Client: One glutamate on my target is surrounded by positive side chains from my nanobody. The target is Csm2, a type III-A CRISPR-associated protein from Clostridium.

Target: MKKFCKSDNDSKFKEYEEYFKKNILTLNKVDYDEFIEKGKAYSDLLKNNGLTTSMIRKIYNEILKANEAIDLKRLRPMLAYAYGRNRVKGLQSLFYTLDDVLKRLNPKTDSSEIENVKEFLEVIIAYMKFYGDRY

Starting nanobody: QVQLVESGGGLVQPGGRLRLSCAASGFDIFFSKVQWYRQSPGTERELVAAIRGIFGITDYGDSVKGRFTISRDNAKTTVYLEMNSLKPEDTATYYCSARRFGRTYWGRGTQVTVSS

Consultant: That is target E115, on a helical surface mixing charged and nonpolar residues. All the structures and outcomes here are computed predictions, judged at the interface, rather than measurements. Numbering is sequential along each chain, not by an antibody scheme. Each variant edits the template, the best nanobody so far.

Client: What about R to M at position 52? This CDR2 arginine forms salt bridges with target E115 and E122 and lies against L64 and K118.

Consultant: Computed binding goes down sharply, and no reliable pose emerges. Methionine is long but neutral, so losing the charge pairing is the likely cause.

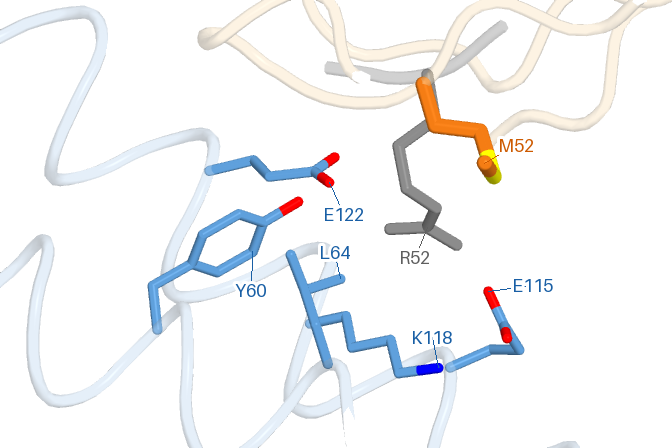
R to M at position 52, with the old side chain gray, the new one orange, and target Y60, L64, E115, K118 and E122 blue. The close-ups each come from a single predicted structure, whose polar contacts are dashed; the description keeps to bonds found in a majority of the models.

Client: And D to I at position 28 with F to H at position 101? Binder D28 has no steady contact. F101, in CDR3, touches target Y32, F35, I36 and V123, and its backbone hydrogen-bonds to E119.

Consultant: The pair is predicted to destabilize the complex, leaving the pose uncertain. Polar histidine may suit that nonpolar patch poorly, but neither edit is isolated.

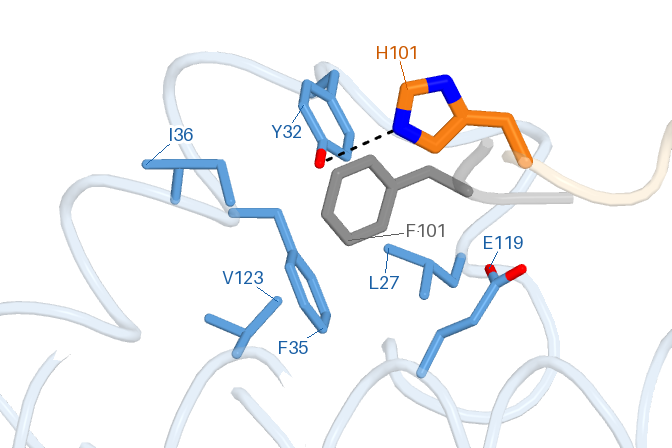
F to H at position 101, near target Y32, F35, I36 and V123.

Client: G to P at position 102? Its backbone hydrogen-bonds to target E119.

Consultant: This variant is far less likely to bind, by the model, and has no dependable pose. Proline lacks an amide hydrogen and restricts the backbone, probably disrupting that bond or the loop's shape.

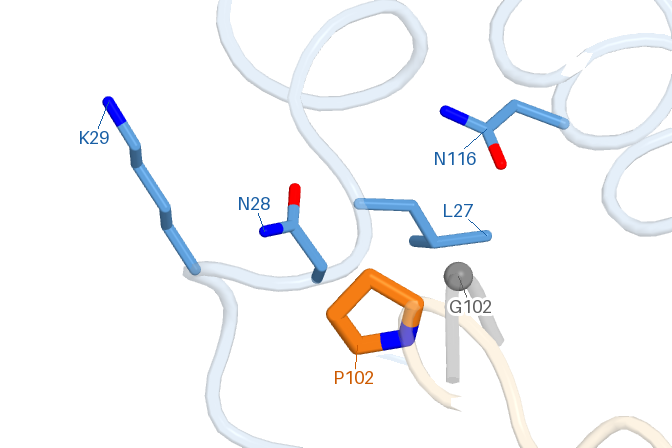
G to P at position 102, overlaid on the template's pose, near target L27, N28, K29 and N116.

Client: In CDR1, F31 rests on target V123, A126 and Y127. What does F to R at position 31 do?

Consultant: Computed binding goes down. The arginine finds no lasting partner, although binder R100 gains a hydrogen bond to target Y32. A charge seems ill suited to this nonpolar spot.

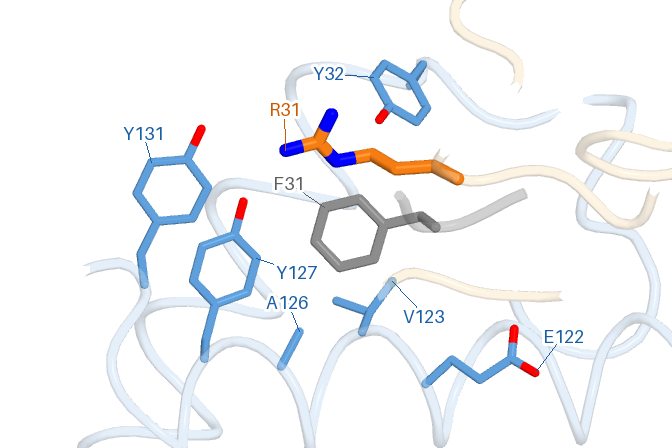
F to R at position 31, near target V123, A126 and Y127.

Client: And F to K at position 31, facing the same patch?

Consultant: That is also predicted to destabilize the complex, with no clear pose. Target E122 is nearby, but apparently cannot repay the lost hydrophobic contact.

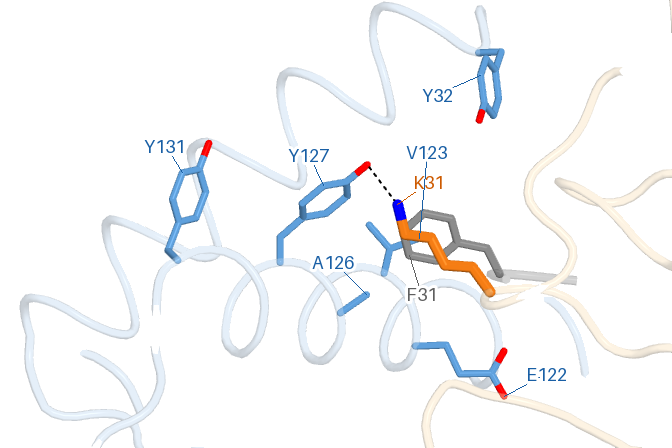
F to K at position 31, near target E122, V123, A126 and Y127.

Client: R to W at position 52, replacing the arginine paired with target E115 and E122?

Consultant: Computed binding goes down steeply, and the nanobody cannot be placed with confidence. Like methionine, tryptophan offers nonpolar surface, which seems no substitute for charge here.

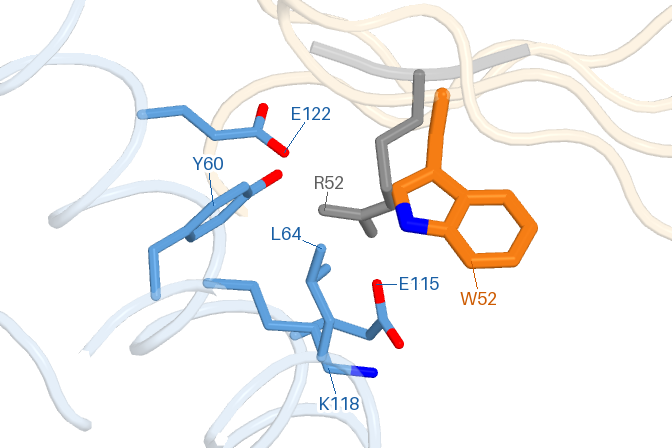
R to W at position 52, near target L64, E115, K118 and E122.

Client: What of K to G at position 33 with R to H at position 99? Binder K33 forms a salt bridge with target E115. Binder R99 forms one with target E119, touches E115, and hydrogen-bonds to N116 and the S112 backbone.

Consultant: Together they are predicted to destabilize the complex severely, without a trustworthy pose. Both remove positive charge facing glutamates, a plausible cause, though their shares are unknown.

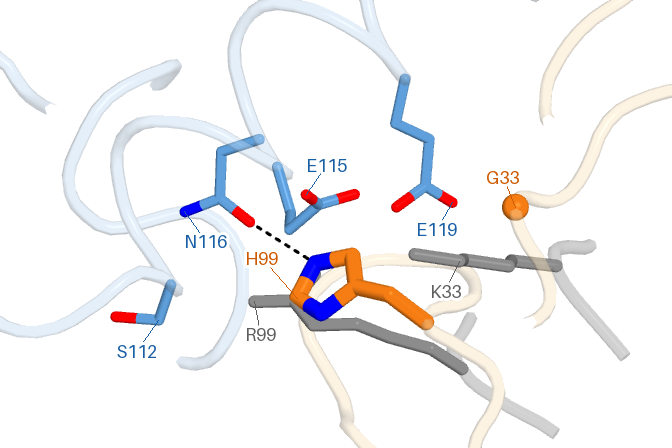
K to G at position 33 and R to H at position 99, near target S112, E115, N116 and E119.

Client: I to V at position 54 with I to V at position 57? In CDR2, I54 sits on target I125, A126 and F130, while I57 only grazes target Y60 and L64.

Consultant: Computed binding goes up, and this becomes the template. V54 touches target A126, and V57 settles against target L64. Smaller nonpolar side chains may seat the loop better, but either edit could be responsible.

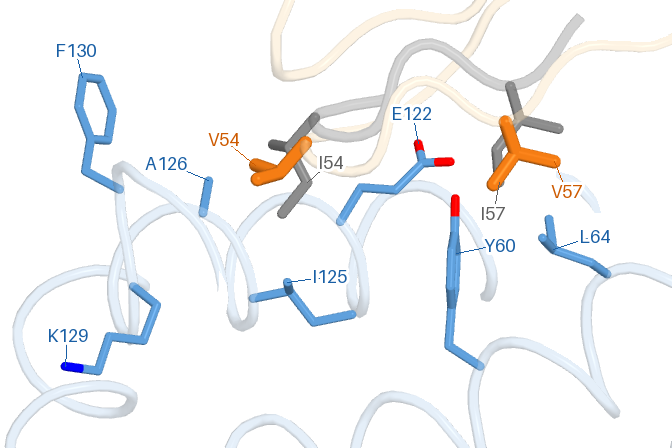
I to V at positions 54 and 57, near target Y60, L64, I125, A126 and F130.

Client: R to E at position 100 with F to Y at position 101? Both old residues touch target Y32, and F101 also meets target L27, F35, I36, V123 and E119.

Consultant: By the model, this variant is much less likely to bind, and its pose is unresolved. Glutamate may be repelled by target E119, or tyrosine's hydroxyl may sit badly in the nonpolar patch.

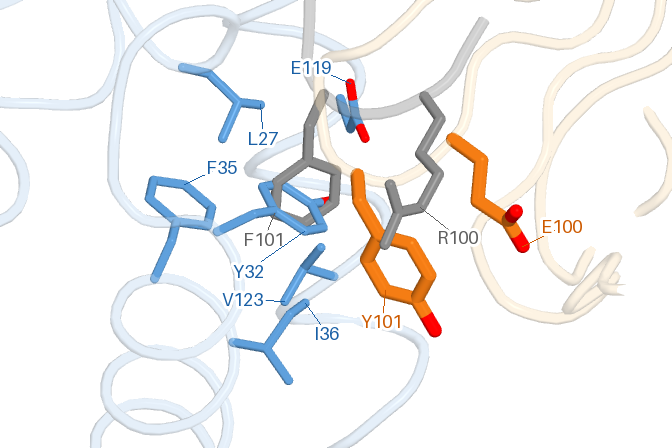
R to E at position 100 and F to Y at position 101, near target Y32, I36, E119 and V123.

Client: What about just R to Y at position 100, against target Y32?

Consultant: Computed binding is about level, so the template stays. Tyrosine keeps that contact and adds a hydrogen bond to Y32, perhaps merely replacing one with water.

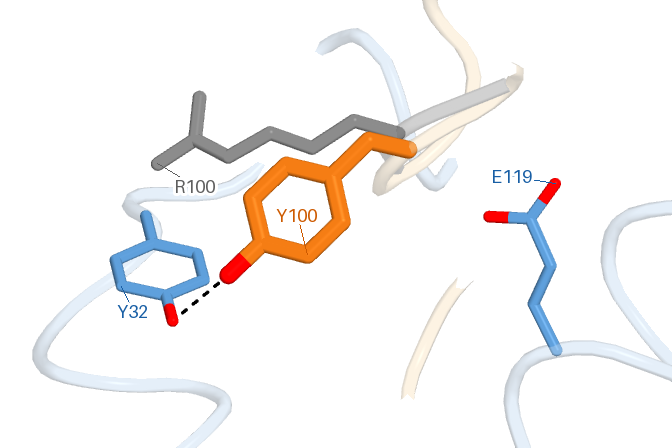
R to Y at position 100, near target Y32 and E119.

Client: K to R at position 33, where lysine pairs with target E115?

Consultant: Predicted stability hardly changes, and the lysine is kept. Arginine makes the same salt bridge, suggesting either positive side chain serves.

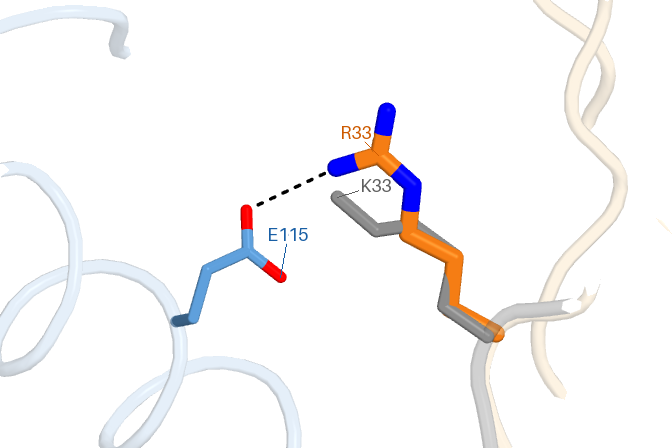
K to R at position 33, beside target E115.

Client: F to I at position 31, replacing the ring on target V123, A126 and Y127?

Consultant: This edit is predicted to stabilize the complex and joins the template. Isoleucine touches only V123. Unlike arginine and lysine it keeps the spot nonpolar, and it may fit more easily than the ring, though contacts alone don't explain the gain.

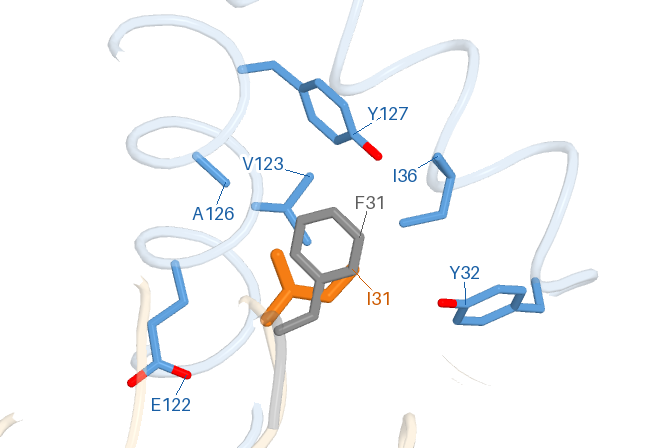
F to I at position 31, near target V123, A126 and Y127.

Client: R to M at position 100, where arginine leans on target Y32?

Consultant: The variant is about as likely to bind, by the model, and is not kept. Methionine still touches Y32, and binder G102 regains its backbone bond to target E119, absent in this template. Positive charge appears dispensable at position 100.

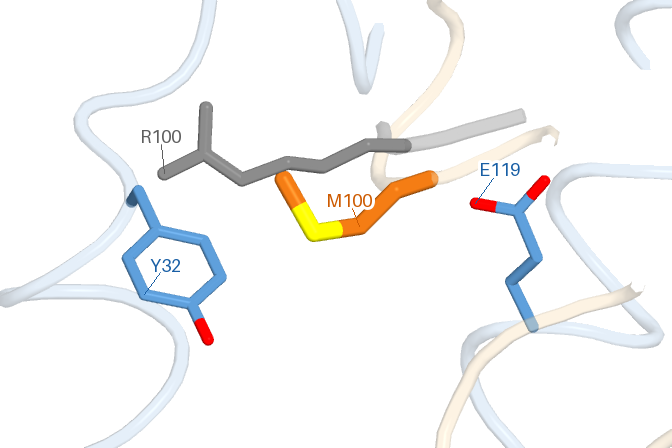
R to M at position 100, near target Y32 and E119.

Client: F to G at position 101? The ring contacts target L27, Y32, F35, I36 and V123, and the backbone bonds to E119.

Consultant: Computed binding goes up, making this the template. The ring's contacts vanish, but G101 keeps the backbone bond to target E119 and G102 gains one. Binder R103 gains contact with target N28, while binder R99 loses its salt bridge to E119. Glycine's flexibility may let the backbone settle around that glutamate, which histidine and tyrosine would not offer.

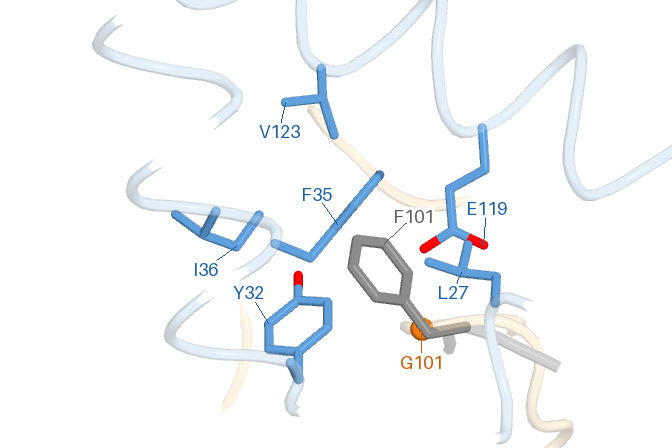
F to G at position 101, near target L27, Y32, F35, I36, E119 and V123.

Client: I to A at position 31 with R to P at position 100? The old residues touch target V123 and Y32, respectively.

Consultant: Computed binding goes down heavily, with no convincing pose. Alanine may be too short, or proline may distort CDR3; the effects cannot be separated.

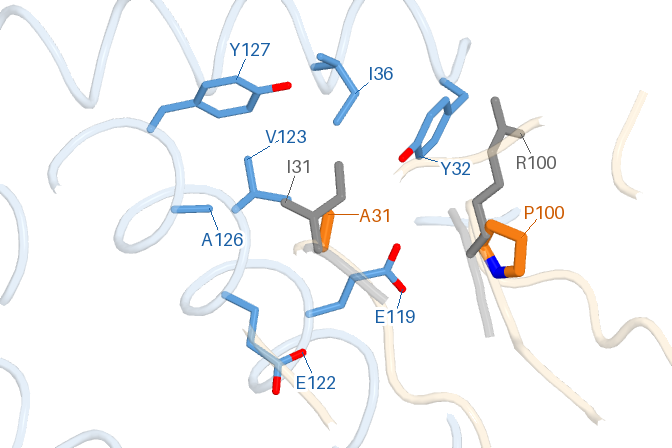
I to A at position 31 and R to P at position 100, overlaid on the template's pose, near target Y32, E119 and V123.

Client: S to A at position 32? This binder serine has no consistent target contact.

Consultant: Predicted stability is essentially unchanged, so serine stays. Alanine makes no steady contact either, probably explaining the indifference.

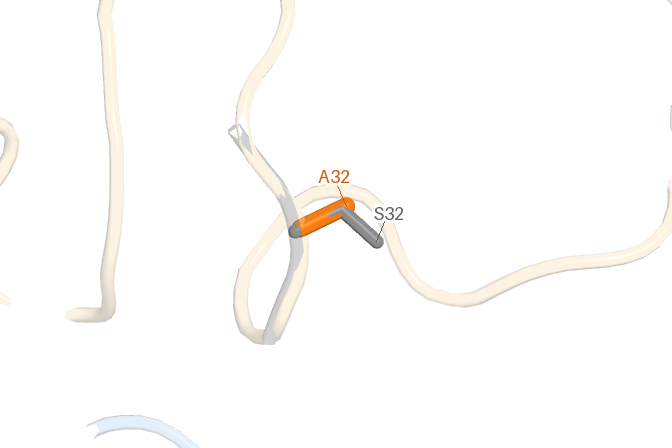
S to A at position 32, with no target residue close enough to draw.

Client: And K to R at position 33 on this template, where lysine still pairs with target E115?

Consultant: Computed binding again holds about steady, and the template stands. Arginine keeps the salt bridge and also presses against E115, apparently adding little.

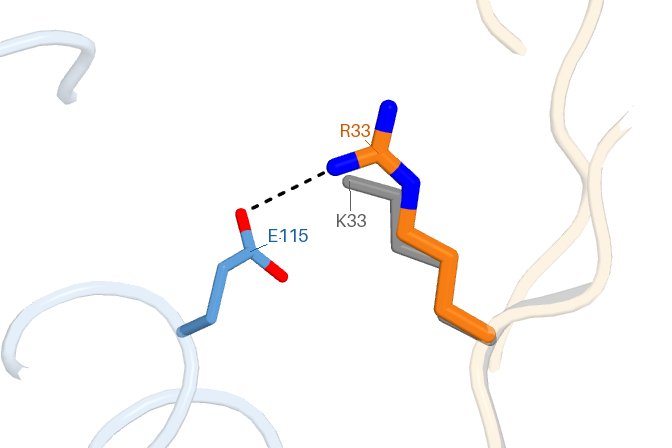
K to R at position 33, next to target E115.

Client: Which design comes out best?

Consultant: The one carrying F to I at position 31, I to V at positions 54 and 57, and F to G at position 101. By the model, it is far more likely to bind than the start, with a confidently predicted interface.

Final nanobody: QVQLVESGGGLVQPGGRLRLSCAASGFDIFISKVQWYRQSPGTERELVAAIRGVFGVTDYGDSVKGRFTISRDNAKTTVYLEMNSLKPEDTATYYCSARRGGRTYWGRGTQVTVSS

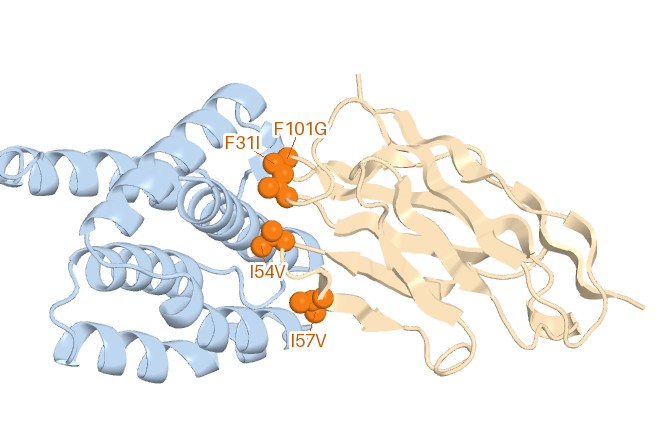
The final complex, with the target pale blue, the binder pale orange, and side chains differing from the start as orange spheres.

Client: So what does this target want from a binder?

Consultant: The predictions favor positive charge facing its glutamates: arginine at binder position 52 for target E115 and E122, and lysine or arginine at 33 for E115. In CDR3 they favor glycines at 101 and 102, offering backbone bonds to target E119, while binder R99 holds target S112, E115 and N116.

Elsewhere they favor moderately sized nonpolar side chains: I31 on target V123 and, as a pair, V57 on target L64 and V54, which ends up on target K129 and F130. Binder F30 and F55 add aromatic contacts but are untested. Position 100 accepts arginine, tyrosine or methionine against target Y32.

They argue against neutral replacements at 52, positive charge at 31 and proline at 102. From paired edits only, they also caution against stripping charge from 33 and 99, or putting glutamate or proline at 100.